# Recognition of a phospholipase/carboxylesterase/thioesterase domain protein by a minibinder

The starting design was a minibinder of 65 residues, with two helices joined by a loop, and it had no reliably predicted seat on its target. That target was a phospholipase/carboxylesterase/thioesterase domain-containing protein from the Terrabacteria group.

Target sequence, possibly a single domain: MPTLSLVHITQPPRKALQTASPLLLLLHGVGSHEGDLVQLAPFLDGRFFVISARAPVTLAPGMYAWFEVQLDPVRPIINPQQAESSRIRLVGFIDEAIETYRLDPSRVYLMGFSQGAIMSLSVALTRPEKVAGIVAMSGRILPEIAPMIASPKALRGLPIFVAHGTEDQILPVHHGRAARDLLQRLPVALT

Starting binder sequence: MEKSFLKEAVRKLFDFFNKFNKDDEDEDKEDADEKEEEKKEFQKRLSKIIKRNSFLSAFVLRFFR

A model of the two together, with the target as the first chain:
Amino acid sequence: MPTLSLVHITQPPRKALQTASPLLLLLHGVGSHEGDLVQLAPFLDGRFFVISARAPVTLAPGMYAWFEVQLDPVRPIINPQQAESSRIRLVGFIDEAIETYRLDPSRVYLMGFSQGAIMSLSVALTRPEKVAGIVAMSGRILPEIAPMIASPKALRGLPIFVAHGTEDQILPVHHGRAARDLLQRLPVALT
Amino acid sequence: MEKSFLKEAVRKLFDFFNKFNKDDEDEDKEDADEKEEEKKEFQKRLSKIIKRNSFLSAFVLRFFR
Repeated sequence: MPTLSLVHITQPPRKALQTASPLLLLLHGVGSHEGDLVQLAPFLDGRFFVISARAPVTLAPGMYAWFEVQLDPVRPIINPQQAESSRIRLVGFIDEAIETYRLDPSRVYLMGFSQGAIMSLSVALTRPEKVAGIVAMSGRILPEIAPMIASPKALRGLPIFVAHGTEDQILPVHHGRAARDLLQRLPVALT
Repeated sequence: MEKSFLKEAVRKLFDFFNKFNKDDEDEDKEDADEKEEEKKEFQKRLSKIIKRNSFLSAFVLRFFR
């Protein structure tokens, strides 16, 4: 197993391609690990080279995060320096994975849950040339990335799938609405 | 409520990945019953992951402050 800038698990394609494989990069949520979302890989298109990356912040053995979060009565407070560091590291990791595993740089997809969805959005909106699309489940757009969001031309047509649990949790609902409202003002292909 | 979110997430994920597969002529050869069973198993696995991540988020906020 090659050593890259993030600890990770790979699942090579089940269906061979004559060309370089598309990458599906899985990004877990806070307090989880690289073994969580990778359990979905057998049910996804067999042509993907699947990578599940471990987030760089260790909370405890087996529990990792893209950035630390503090409890607050109004809303959780994040560590913005860690979030920015993780964004940069993920962009670099994508390049490392493409080179190491000989993947198709034009077909890179991110799928993230919770913090992983936040990171998927942060990478896609600031570096849209690095991805062909993302799936963001229960995420939000960090205000800290706003100055770095790419031009409308660079974002045009970028596939973005957003899903959020809405009816049982007021806080997730308003985060999902805010993210969708902002994305609707961008020329992405929002689903 | 969680069932509604899960059904929508499964449907949208399948549509997203099927959109990727629309350029593949082999799609129409799949057994419809096999495809439906794969969707059910995917939904079951995704539900487990969603539950675990909700628990972990609450746990982290309470204990790693």

Every structure and outcome described here was computed, and none was measured. Each mutant was made by replacing binder residues in the best design so far, called the reference, and was then compared with it.

## 1. F5Y, F42V, L46F and V60A

The first mutant combined F5Y in helix 1 with F42V, L46F and V60A in helix 2, none at a position with assignable contacts. It underperformed in silico and was discarded. It too lacked a dependable pose, so no contact could explain the decline.

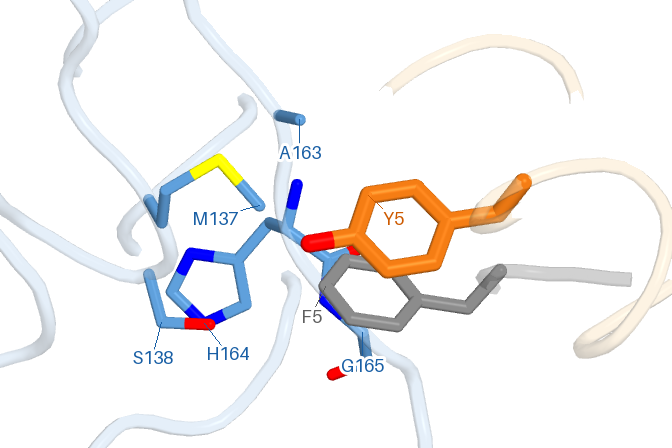
F5Y, with the old side chain gray, the new one orange, and target Met137, Ser138 and His164 among the residues in blue. The close-ups each come from a single predicted structure, whose polar contacts are dashed; only those that persist from model to model count as bonds in the text.

## 2. F16W

F16W enlarged an aromatic side chain in helix 1 that had no defined partners. The replacement was predicted to be helpful, and the mutant became the reference.

The binder now took a definite position, with its Trp16 against target Gly133, Ile134, Val135, Pro159, Ile160, Phe161 and Thr191. The larger indole probably covered this mostly nonpolar sheet surface well enough to anchor the helix.

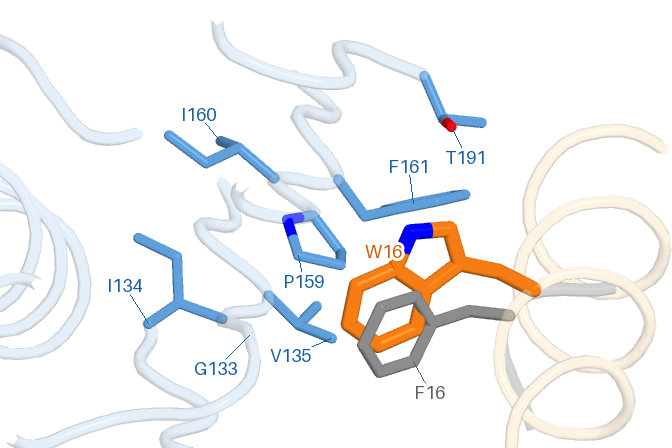
F16W beside target residues Gly133 to Val135, Pro159 to Phe161, and Thr191.

## 3. N21E, E27Q, R45H and A58Y

N21E replaced an asparagine that hydrogen-bonded to target Asp45 and lay against Arg47. E27Q, R45H and A58Y altered residues that only grazed the target, near Lys15, Phe43 and Ile170 respectively. The set was expected to reduce affinity and was dropped.

Binder His45 and Tyr58 met target Phe43 and Ile170, but binder Glu21 and Gln27 had no lasting partners, and Trp16 lost part of its footprint. Repulsion between the new glutamate and target Asp45 may have contributed.

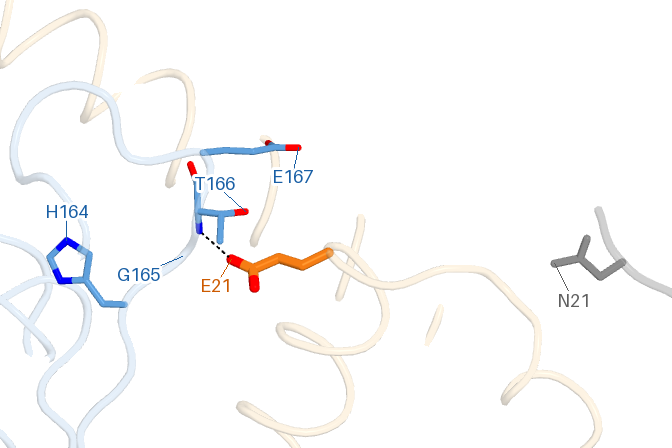
N21E near target His164 to Glu167, with the old binder superposed on the new pose.

## 4. A58V

A58V added bulk in helix 2, where alanine brushed target Gln169 and Ile170. It was predicted to be tolerated but brought no gain, so the reference stood. Valine only skimmed target Ile170, suggesting a peripheral position.

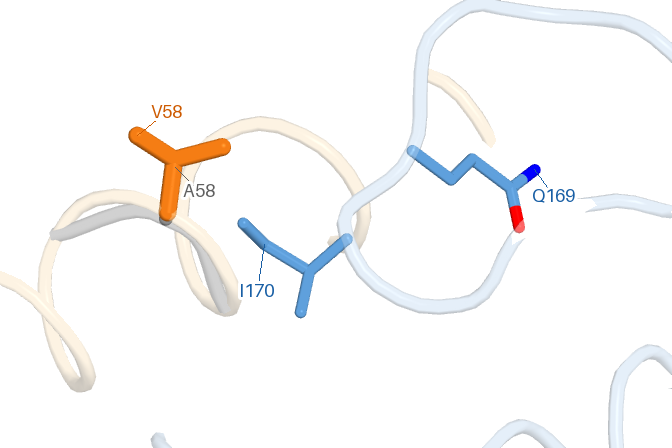
A58V beside target Gln169 and Ile170.

## 5. W16N, F17L, R45I and I49K

W16N removed the indole from the target's sheet, and F17L removed a ring lying among target Leu24, Leu44, Phe48, Met111 and Val135. In helix 2, R45I altered a glancing contact, while I49K replaced an isoleucine resting on target Asp36, Leu37 and Leu40.

Predicted to be severely damaging, the combination was rejected. No reliable pose survived, plausibly because both helices had given up nonpolar contact surface.

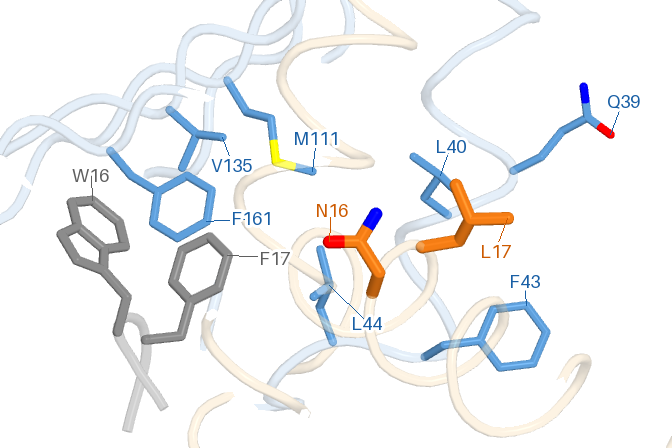
W16N and F17L near target Leu44, Met111, Val135 and Phe161, with the mutant superposed on the reference pose.

## 6. D24E and R52Y

D24E lengthened a loop residue in faint contact with target Arg47, and R52Y removed a salt bridge to target Asp36. This mutant underperformed badly in silico and was set aside. Its placement became uncertain. The ion pair may have helped to orient this reference, although the loop replacement could also have mattered.

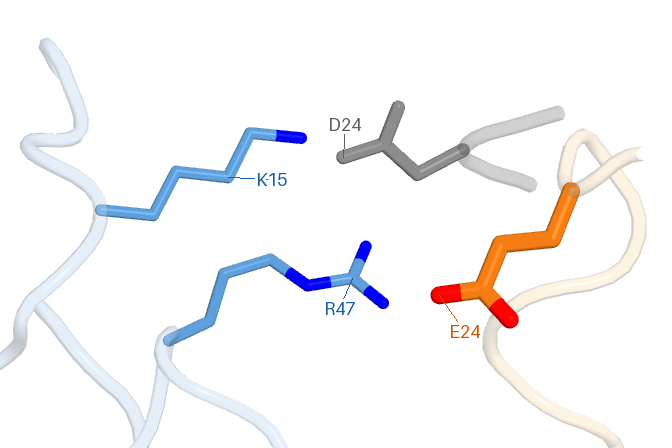
D24E near target Lys15 and Arg47, with the mutant overlaid on the reference pose.

## 7. L46K and R65K

L46K replaced a helix 2 leucine seated against target Leu40 and Met137, while R65K altered the binder's last residue, which grazed target Leu71. A large loss of affinity was predicted, and neither replacement was kept. The binder no longer had a clear position, probably because lysine brought a charge to a nonpolar contact.

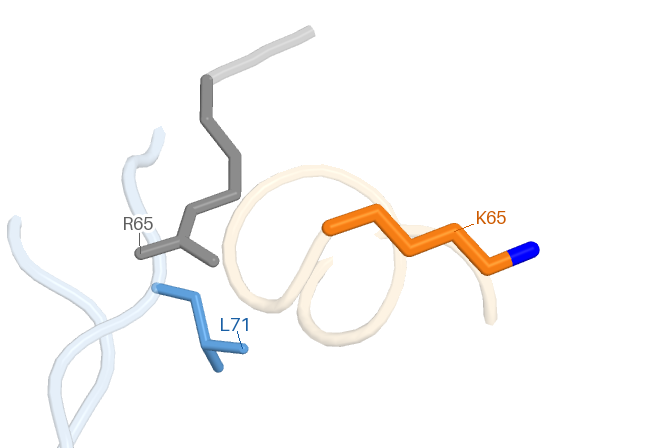
R65K near target Leu71, with the mutant placed in the reference pose.

## 8. I49R and N53H

I49R replaced the isoleucine lying on target Asp36, Leu37 and Leu40. One turn along, N53H replaced an asparagine that hydrogen-bonded to target Asp36 and touched Phe113. The pair was predicted to be very harmful and was discarded.

No trustworthy pose emerged. Both mutants with a positive charge at binder position 49 had lost their seating, which hinted at a need for a nonpolar residue, though neither tested it alone.

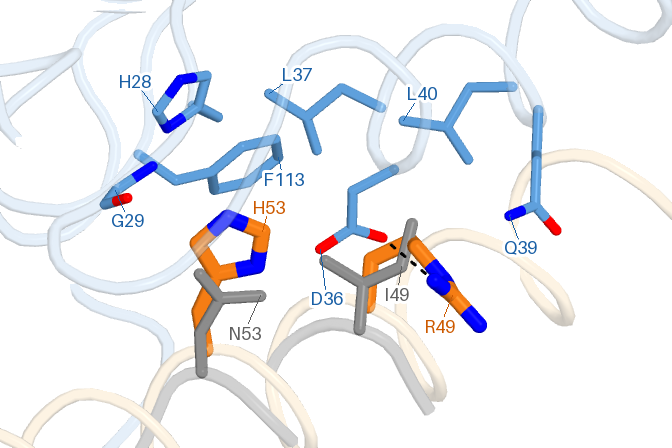
N53H and I49R near target Asp36, Leu37, Leu40 and Phe113.

## 9. A9R and N21F

In helix 1, A9R extended an alanine that scarcely reached target Phe161, and N21F gave up the hydrogen bond to target Asp45, beside Arg47. The mutant outperformed the reference by a wide margin in silico and took its place.

Binder Arg9 lay along target Phe161 and hydrogen-bonded to the backbone of Val162. Binder Phe21 nestled among target Pro22, Asp45, Arg47 and Phe48. The helix was probably now secured on both sides of its tryptophan, but the two contributions could not be separated.

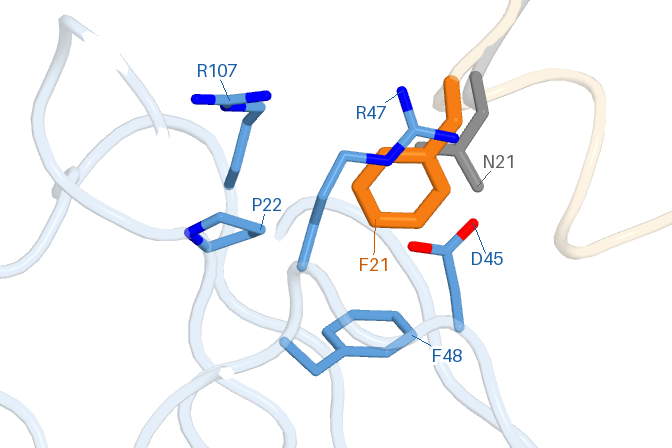
N21F among target Pro22, Asp45, Arg47, Phe48 and Arg107.

## 10. K12R and S54Y

K12R exchanged a lysine lying against target Phe161, and S54Y enlarged a helix 2 serine with no persistent contact. Together they were predicted to be harmless but no better, and were not adopted.

Binder Arg12 stayed on target Phe161, and the new tyrosine reached target Ile170. However, binder Arg9 lost its packing and hydrogen bond, perhaps cancelling any gain.

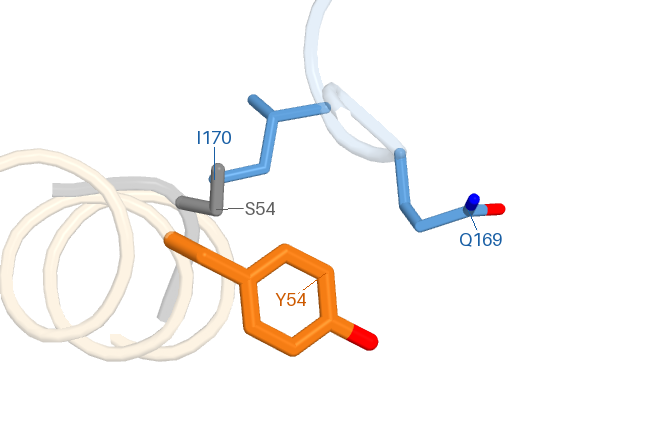
S54Y beside target Gln169 and Ile170.

## 11. E30L, R52Y, S54Y and S57I

E30L and S54Y altered residues without steady partners, R52Y removed the salt bridge to target Asp36, and S57I replaced a serine that brushed target Val30 and Ser114. The combination was expected to enhance affinity and became the reference.

Binder Tyr54 now lay against target Phe113, Glu167 and Leu171 and hydrogen-bonded to Ser138 and Asp168. Binder Ile57 covered target Val30 and Leu171. This shared patch was the likeliest source of the gain, since binder Leu30 and Tyr52 made no lasting contact. The contrast with mutants 6 and 10 suggested that the effects of R52Y and S54Y depended on their surroundings.

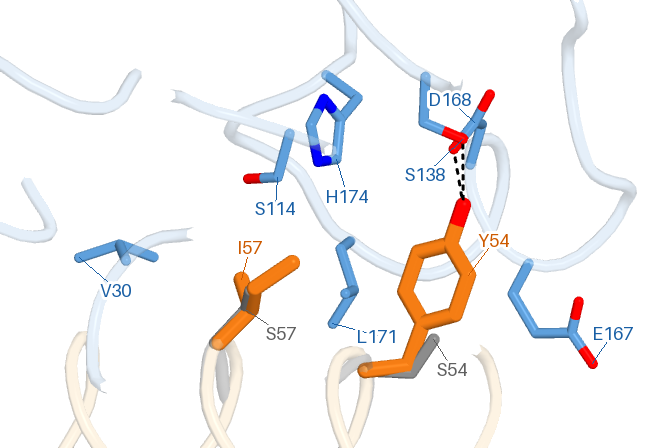
S54Y and S57I with target Val30, Ser138, Glu167, Asp168 and Leu171.

## 12. F20Y and E41K

F20Y added a hydroxyl to a residue that touched target Tyr109 and Pro159 and made a backbone hydrogen bond to Arg107. E41K reversed a charge beside target Phe43. The mutant underperformed in silico and was not retained.

Binder Lys41 still met target Phe43, but the new tyrosine kept only target Pro159, and other helix 1 contacts shifted. The hydroxyl may have fitted poorly and nudged the helix.

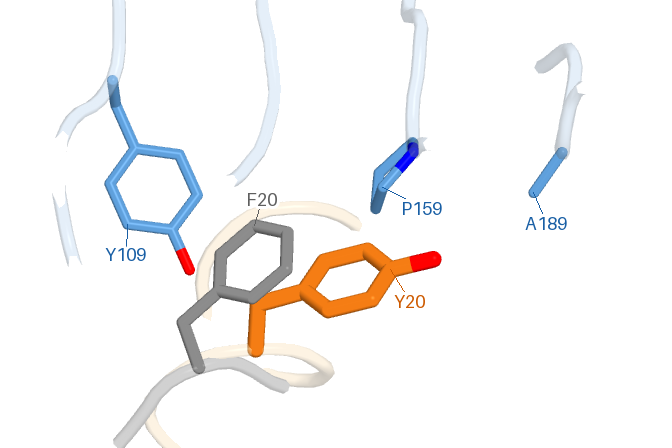
F20Y near target Tyr109, Pro159 and Ala189.

## 13. L46A

L46A shortened the leucine spanning target Leu40 and Met137. This replacement alone was predicted to be highly damaging, so leucine stayed.

Alanine hardly reached target Leu40 and missed Met137. Nearby contacts rearranged, with binder Phe42 also leaving target Leu40. The leucine apparently filled a nonpolar space and supported the packing around it.

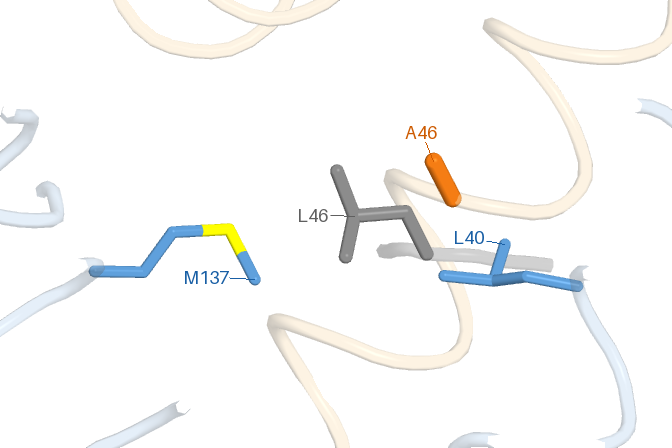
L46A beside target Leu40 and Met137.

## 14. K12R, F42Y, I50F and F59M

F42Y added a hydroxyl to a ring set among target Leu40, Phe43 and Leu44. K12R and F59M altered residues resting on target Phe161 and Met63 respectively, and I50F enlarged one that grazed target Phe113. The set was expected to reduce affinity sharply and was rejected.

The pose became unreliable. Because K12R had appeared in a tolerated mutant, a buried hydroxyl, crowding at binder position 50 or the lost ring at 59 seemed likelier causes.

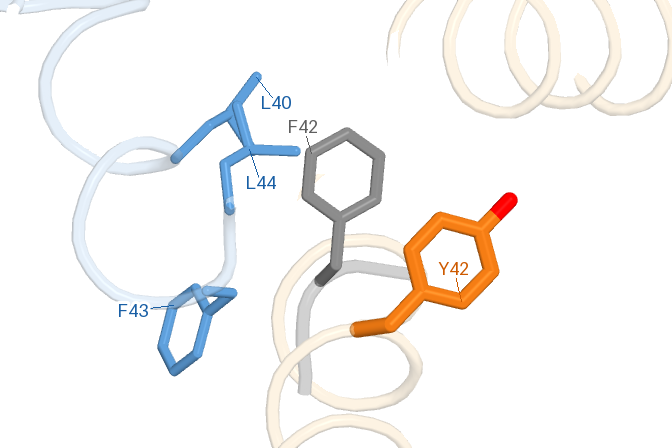
F42Y near target Leu40, Phe43 and Leu44, with the mutant superposed on the reference pose.

## 15. L13I, Y54H, I57W and F64I

L13I reshaped a side chain on target Val135 and Phe161, and Y54H replaced the tyrosine bonded to target Ser138 and Asp168. I57W enlarged the residue on target Val30 and Leu171, while F64I removed a ring lying on target Leu59. These replacements were predicted to be harmful together, and the reference remained.

Both new isoleucines gained partners. Binder His54 kept a hydrogen bond to target Asp168 but lost Ser138 and Phe113, and neither it nor binder Trp57 held target Leu171. Disruption of this patch probably outweighed the added contacts.

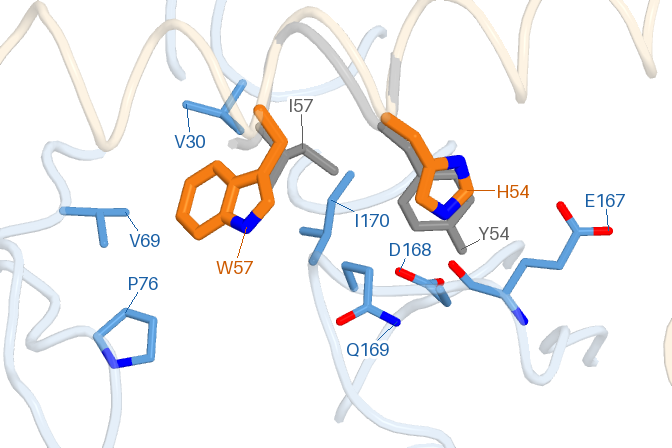
Y54H and I57W with target Val30, Val69, Asp168 and Ile170.

## The resulting design

Mutant 11 was the best overall. It carried A9R, F16W, N21F, E30L, R52Y, S54Y and S57I, far outperformed the starting design in silico, and had a confidently predicted interface.

Final binder sequence: MEKSFLKERVRKLFDWFNKFFKDDEDEDKLDADEKEEEKKEFQKRLSKIIKYNYFLIAFVLRFFR

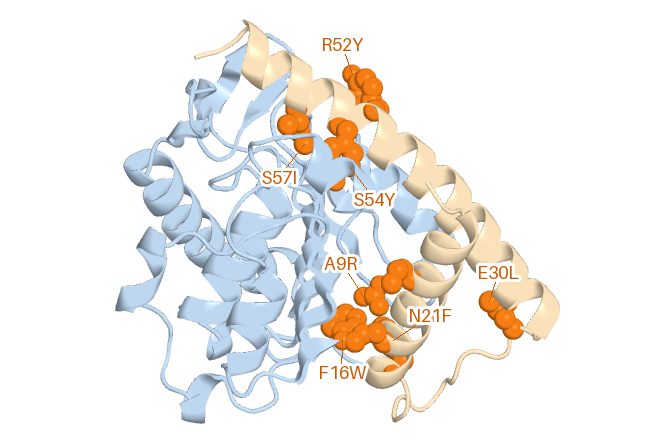
The final complex, with the target pale blue, the binder pale orange and side chains that differ from the start as orange spheres.

## What the target asked of a binder

The predictions favored a broad nonpolar face across both helices. On helix 1, the clearest case was tryptophan at binder position 16, lying on the target's sheet and flanked by binder Leu13, Phe17 and Phe20. Arginine at 9 and phenylalanine at 21 were favored as a pair.

On helix 2, the predictions favored leucine at binder position 46, with binder Phe42 and Ile49 joining it around target Leu40. Farther along, the preferred design had hydrogen-bonding Asn53 and Tyr54 beside aliphatic Ile57.

The predictions argued most directly against shrinking binder Leu46. Evidence from combined replacements also weighed against positive charges at binder positions 46 and 49, glutamate at 21, loss of the rings at 16 and 17, and added hydroxyls at 20 and 42.